Interviewer: What surface of the target does this binder cover?

Designer: A patch of strands and adjoining loops on a Pseudomonas transmembrane protein, possibly a single domain of it. Arginines cluster on one side, with acidic residues and nonpolar side chains nearby. All structures and binding outcomes here are computed, and none has been measured.

Interviewer: The target sequence is: MIKHLRNLGWATAFVLTLILGMTFGRLSVERRESLDFWCVGESAHRVIANTKSAWLITRFRLNLIPVGPSHMRMIARVYDADSGVEIGSLRRNSAFRIERQGARLQISVLRSAKGDGDDSGLDLPGSVGMFIFQSGASLSYWIRPLTATRYLIDDGNDTFILCSRR

The starting antibody Fv is: VH: QVQLQQPGSELVRPGASVKLSCKASGYFSTGRTIHWVKQRPGQGLEWIGNIDPQTGTINYNEKFKRKATLTVDTSSNTAYMELSSLTSEDSAVYFCTVGMLKYWGQGTSVTVSS VL: DVVMTQTPLSLPVSLGDQASISCRSSQSLLDDDGENSLHWYLQKPGQSPKLLIYKASNRFSGVPDRFSGSGSGTDFTLKISRVEAEDLGVYFCSQTYHKPFTFGGGTKLEIK

In silico complex, binder last:
């Protein structure tokens, strides 16, 4: 009776120590793997409207915050594909929540809005598949560290974005 | 590439209202924010406001907030500005423009006369 | 409101001369993206404004290379290296960064 109670006490203490150690390890890893940083990237996209085509030359800043709203700001220049003339400017903002699952970020878009200076008239989800700029959308990105300060973001649609931690 | 069509002139009586139109055409002409600009002889150019057909957002210059009303008909790709309670001070050329003031219509000359 | 001050108000020239027009804003037009939302136009009598230079220094399509724009922040300059007869008219600057958008008072380029 007393031996079993003492052994049960040791087993309970050991389990509690393991649970506390695993919980602390998870919290420490989550904090160390925090994406609370700025990421700058560039990309090019082709848009087709009424048998005419244009190029978007995009730059964007990405602030990934695990607790609280994350933000993406995109600016682009719109070029007529035939003449090479700059015909418009694009400014978009997105606020979204993230849930991290290893390298996968599950994204829930809270809201998206045009920024001042947007004169493009483009529907980014419909034109180029950029659902990060659609309010209420759900999507996934994959984020892979390349170095201590460099990350690759993959949108799953053959678009790759090189990001640098700020 | 974007073309903006405006009526050439409007003759209106004091105290009345007038509704000016601006029809956009050409590729990449849909969904673009339409701006309105007033020009009186010798008075220079004044920005009245804009309307975003995608979001319905409207911004007015405070000077024109009680004078102008901006609307858009997305099915016809046509923007409208209604000027109310017209006086001789409202006699001017009114331009619509898109692309952050890059592409301009030919302007509508509004004449307010008794 | 952002005040846009153009000088001179009138600029008499002989054909072939260089012309220089100044535009000064009461607030910076340089945004966080490194762009100046300052634009230059030519307006001829009975016509709408025609864009010449956008974002301080970029020539619009079809604008001859004798037109150039420079400056940043609050001080901007339009230069015409060799004035031609088709260049006569009224030049305006505009800003599209601060609401309400505002315009310079104009500079009339005319023959001596």

How do they meet?

Designer: Numbering runs sequentially along each chain. Binder residues carry VH or VL, and the rest belong to the target. VH CDR-H1 lies against I87 and L122, while CDR-H2 reaches K114. The acidic VL CDR-L1 faces R61, R73, R77 and R91.

Interviewer: The first mutant is VH T30K, in CDR-H1. What happens?

Designer: Predicted binding is essentially unchanged. Threonine only grazes G121, and so does lysine, whose charge finds no partner. The VL contacts with R61 also disappear, at no evident cost. The starting design remains the running best.

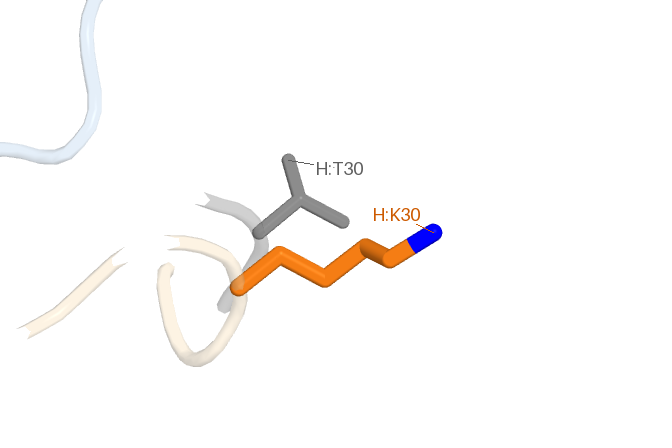
VH T30K has no target residue near enough to draw; close-ups show old side chains in gray, new ones in orange and target residues in blue. The close-ups each come from a single predicted structure, whose polar contacts are dashed; only those that persist from model to model count as bonds in the text.

Interviewer: What about VL K55Q, in CDR-L2?

Designer: It is predicted to be tolerated, without a gain, so the lysine stays. That lysine forms a salt bridge with E86 and a hydrogen bond to S89, but sits near the like charges of R77 and R91. Glutamine trades all this for a hydrogen bond to R77. The lost attraction and relieved repulsion may roughly cancel.

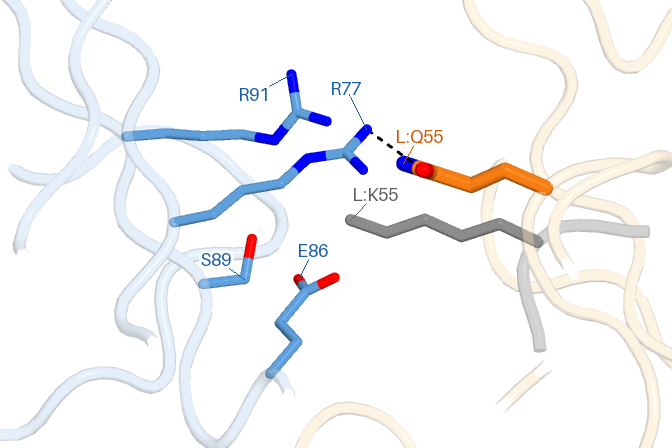
VL K55Q is shown with target R77, E86, S89 and R91.

Interviewer: And VH R32T/Q54L/M100R with VL D33H, spanning all the heavy-chain CDRs and CDR-L1?

Designer: That mutant is computed to be strongly unfavorable and is dropped. It has no reliable placement on the target, so I can only describe what it puts at risk. VH R32 bonds to I87 and D119, VH Q54 to K114 and G121, and VH M100 rests on G117. VL D33 pairs with R61, R73 and R91. Removing so much polar bonding plausibly hurts, but no individual mutation can be blamed.

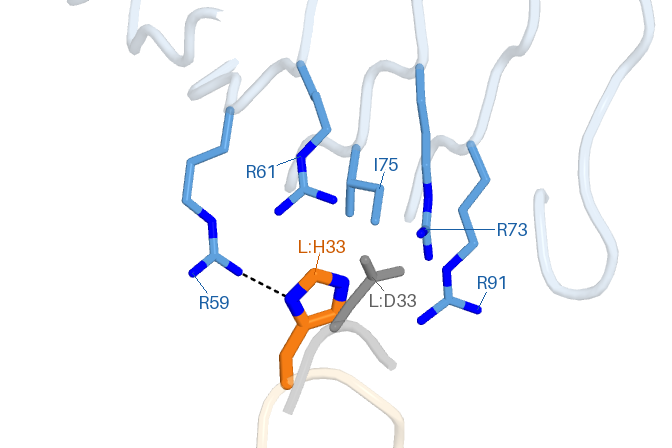
VL D33H is shown with target R59, R61, R73, I75 and R91.

Interviewer: How does VH K102R, in CDR-H3, fare?

Designer: It is expected to enhance affinity, and it becomes the running best. Lysine hardly reaches E86 and D119, whereas arginine forms salt bridges with them and lies against I87. The charge is the same, so the gain probably comes from arginine's longer reach and broad guanidinium group, which can span neighboring carboxylates. VL D32 loses a backbone hydrogen bond to R61 along the way.

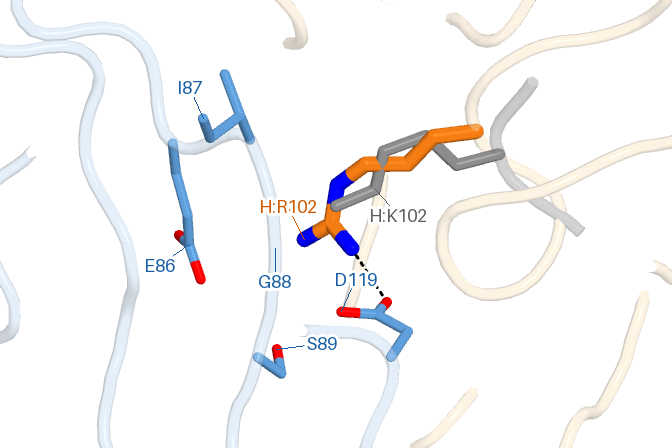
VH K102R is shown with target E86, I87, G88, S89 and D119.

Interviewer: In the same loop, what does VH M100K do?

Designer: Predicted binding is weaker, and methionine stays. Either side chain sits against G117 and D119, but the backbone hydrogen bond to D119 goes, and lysine brings positive charge near R91. That arginine also switches partners from VL E35 to VL D31. Repulsion in this particular arrangement may contribute to the loss.

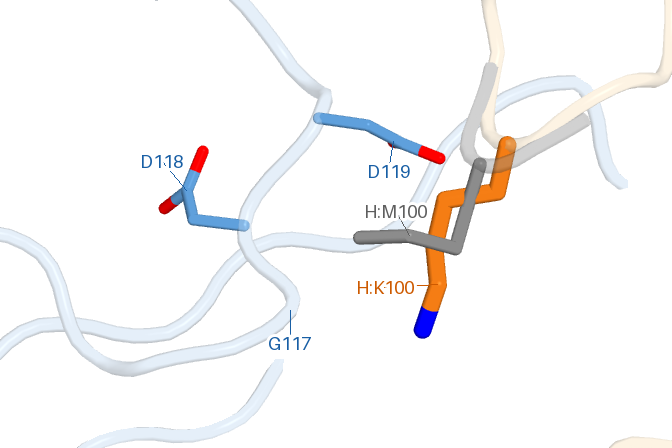
VH M100K is shown with target G117, D118 and D119.

Interviewer: Next is VH Y27Q/D52R/Y103I with VL E35W, again across the heavy-chain CDRs and CDR-L1.

Designer: This is predicted to be severely damaging, and the running best stands. No dependable complex emerges. Beforehand, VH Y27 lies against K52 and D80, VH D52 pairs with K114, VH Y103 skims E86 and I87, and VL E35 pairs with R77 and R91. Reversing a charge opposite K114 and removing an acid beside the arginines are plausible causes, though their effects cannot be separated.

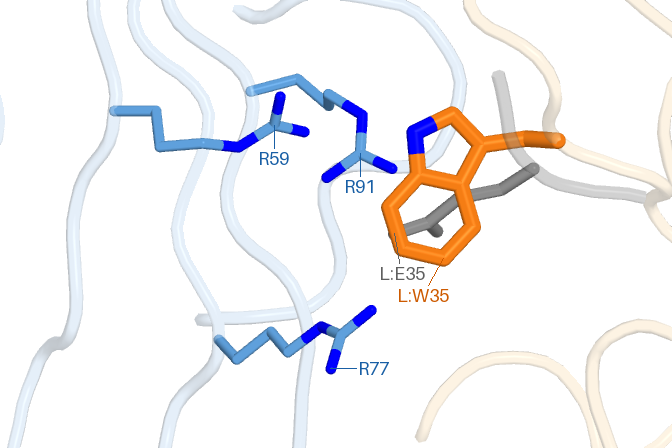
VL E35W is shown with target R59, R77 and R91, with the mutant laid onto the earlier design's pose.

Interviewer: What comes of VH T30I/M100P with VL E35D/Y97L, which takes in CDR-L3 too?

Designer: The combination is expected to reduce affinity and is set aside. VH I30 loses the faint touch on G121. VH P100 stays against D119 but gives up G117 and the backbone hydrogen bond; proline has no amide hydrogen to donate. The shorter VL D35 keeps R77, leaving R91 to VL D31. VL position 97 has no lasting contact either way. With some CDR-H1 packing also lost, the cause is unresolved.

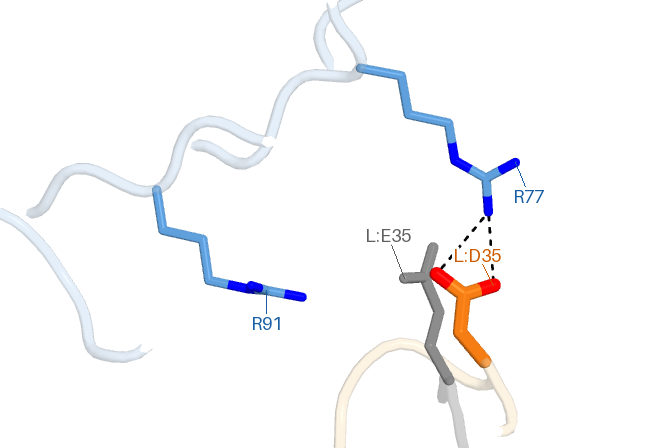
VL E35D is shown with target R77 and R91.

Interviewer: Back in CDR-H3, what about VH R102Y?

Designer: It is predicted to diminish binding, so arginine is retained. Tyrosine makes no persistent target contact, surrendering the salt bridges to E86 and D119 and the packing on I87. VL E35 loses R91 as well. Taken with the lysine result, this suggests the site wants positive charge and suitable reach together, and that bulk is no substitute.

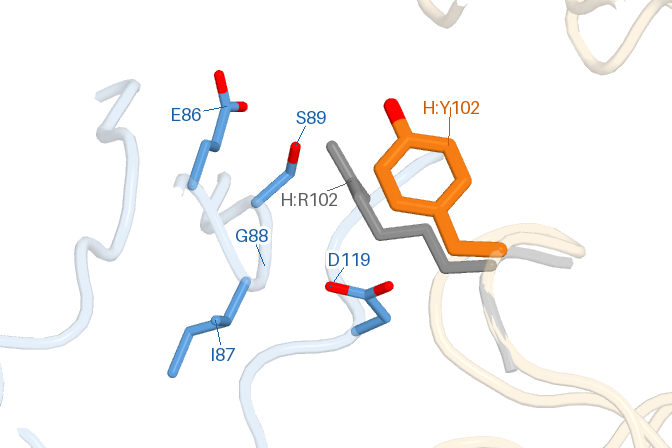
VH R102Y is shown with target E86, I87, G88, S89 and D119.

Interviewer: Now VH T33I/M100K with VL D33E/E35D, in CDR-H1, CDR-H3 and CDR-L1?

Designer: This mutant is computed to be favorable and takes over as the running best. VL D33 pairs with R73 and R91; the longer glutamate pairs with R77 and R91, lying against R91 as well as I75. VL D35 holds only R77. VH K100 hydrogen bonds to the G117 backbone, with no close approach to R91's charge. VH I33 brushes D118 and D119, where threonine had no regular contact. Elsewhere, VH R102 gains a hydrogen bond to the E86 backbone, while VH R32 loses its D119 salt bridge and settles against S120.

VH M100K is unfavorable alone, and VL E35D appears in an unfavorable combination, so context seems to matter. The rearranged acids may accommodate the lysine, but the credit belongs to the whole set.

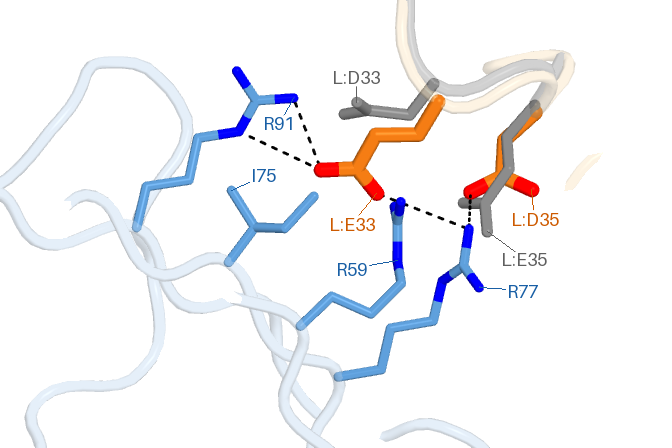
VL D33E/E35D is shown with target R59, I75, R77 and R91, with the old binder laid onto the new pose.

Interviewer: From there, what does VH Y27L/G99S/K100E with VL D35Y do in those same loops?

Designer: Predicted binding is far weaker, and none of it carries forward. The mutant lacks a trustworthy docked structure. It removes VH Y27, which lies against K52, S53 and I87 and hydrogen bonds to D80 and the S53 backbone. It also enlarges VH G99 and makes VH position 100 negative, both beside acidic D119, and removes the VL acid facing R77. Any of these could contribute.

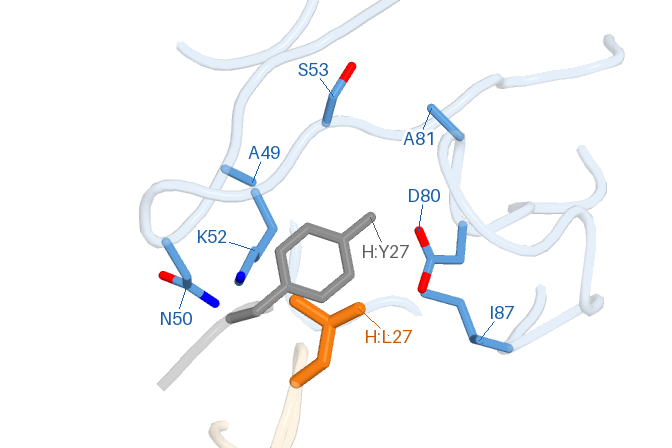
VH Y27L is shown with target A49, N50, K52, S53, D80, A81 and I87.

Interviewer: And VH F28P alone, in CDR-H1?

Designer: It is expected to reduce affinity sharply, so phenylalanine stays. The aromatic ring covers V78, I87 and L122, whereas proline reaches only I87. The salt bridge from VH R102 to D119 goes too. This nonpolar patch appears to need a large side chain, although proline's backbone restriction may also distort the loop.

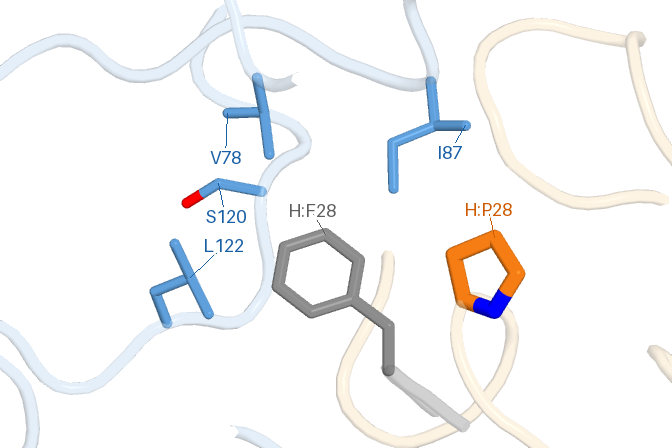
VH F28P is shown with target V78, I87, S120 and L122.

Interviewer: How about VH Q54N, in CDR-H2?

Designer: That is computed to be unfavorable, and glutamine is kept. Asparagine preserves the hydrogen bond and packing with K114, but loses the packing on G121 and the bond to its backbone. VH R32 regains its D119 salt bridge, evidently without making up the difference. The amide is the same, so the missing methylene probably leaves it too short to bridge K114 and G121.

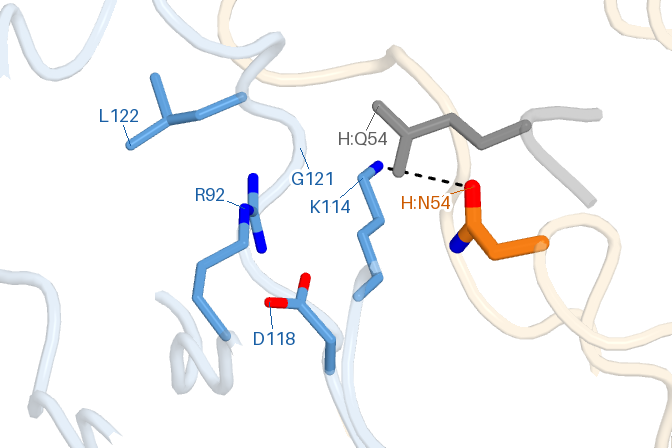
VH Q54N is shown with target R92, K114, D118, G121 and L122.

Interviewer: What happens with VL D35W, in CDR-L1?

Designer: The mutation is predicted to diminish binding and is not adopted. Aspartate forms a salt bridge with R77, which tryptophan merely grazes. Packing on S120, I87 and V85 is lost elsewhere. An aromatic ring can stack on arginine, but here a carboxylate seems the better partner.

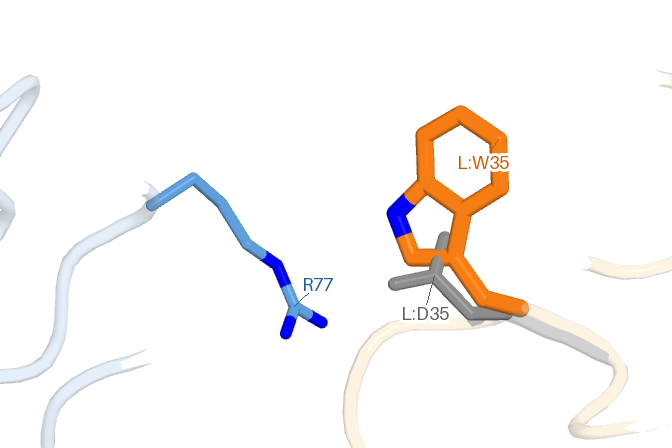
VL D35W is shown with target R77.

Interviewer: And VH R32L, in CDR-H1?

Designer: It is predicted to be highly damaging, leaving the running best in place. Arginine hydrogen bonds to the backbones of I87 and D119 and rests on S120. Leucine has no side-chain donors and only skims D119, S120 and G121. VH R102 also loses its bond to the E86 backbone. Since the running best already lacks a salt bridge from VH R32, backbone bonding is probably this arginine's main contribution.

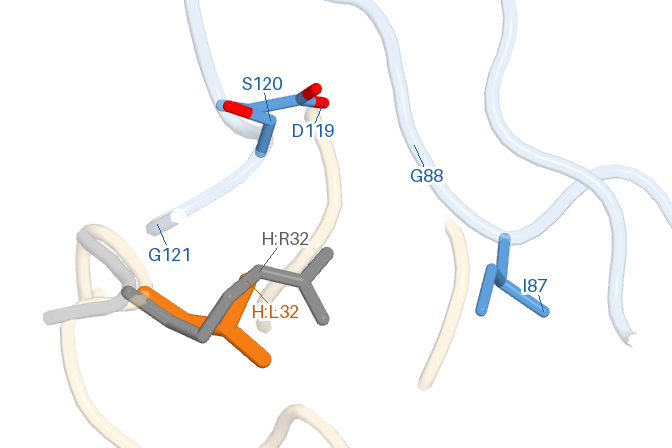
VH R32L is shown with target I87, G88, D119, S120 and G121.

Interviewer: What about VH F28L/G31A/D52G with VL D32Y, across CDR-H1, CDR-H2 and CDR-L1?

Designer: Predicted binding is much weaker, and the mutant is discarded. No credible binding arrangement is found. It shrinks the side chain covering V78, I87 and L122, adds a methyl beside G121, and removes the acids that pair with K114 and R91, VH D52 and VL D32. How the loss divides among them is unknown.

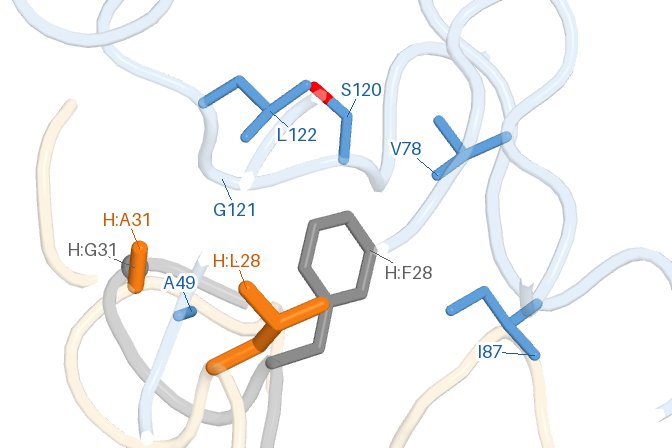
VH F28L/G31A is shown with target A49, V78, I87, S120, G121 and L122, with the mutant laid onto the earlier design's pose.

Interviewer: Which design is best overall?

Designer: The one carrying VH T33I/M100K/K102R and VL D33E/E35D. Its predicted binding is far stronger than the starting design's, with moderate confidence in the modelled interface.

Its sequence is: VH: QVQLQQPGSELVRPGASVKLSCKASGYFSTGRIIHWVKQRPGQGLEWIGNIDPQTGTINYNEKFKRKATLTVDTSSNTAYMELSSLTSEDSAVYFCTVGKLRYWGQGTSVTVSS VL: DVVMTQTPLSLPVSLGDQASISCRSSQSLLDDEGDNSLHWYLQKPGQSPKLLIYKASNRFSGVPDRFSGSGSGTDFTLKISRVEAEDLGVYFCSQTYHKPFTFGGGTKLEIK

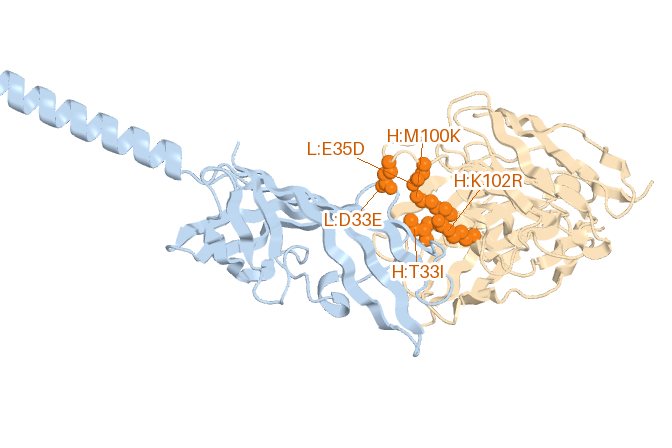
The final complex is shown with the target in pale blue, the binder in pale orange and side chains that differ from the start as orange spheres.

Interviewer: So what does this target want from a binder?

Designer: The predictions favor a large nonpolar side chain, phenylalanine here, at VH 28 over V78, I87 and L122. They favor arginine at VH 32 for backbone hydrogen bonds, arginine at VH 102 between E86 and D119, and glutamine at VH 54 to span K114 and G121. Acids at VL 32, 33 and 35 complement R77 and R91, though only VL 35 is changed in isolation. VH Y27 and VH D52 look worth keeping, on the weaker evidence of combined mutations. Lysine at VH 100 is favored only alongside its accompanying mutations, while VH 30 and VL 55 allow some latitude.

The predictions argue against proline at VH 28, shortening VH 54, and trading the charged partners at VH 32, VH 102 or VL 35 for uncharged bulk.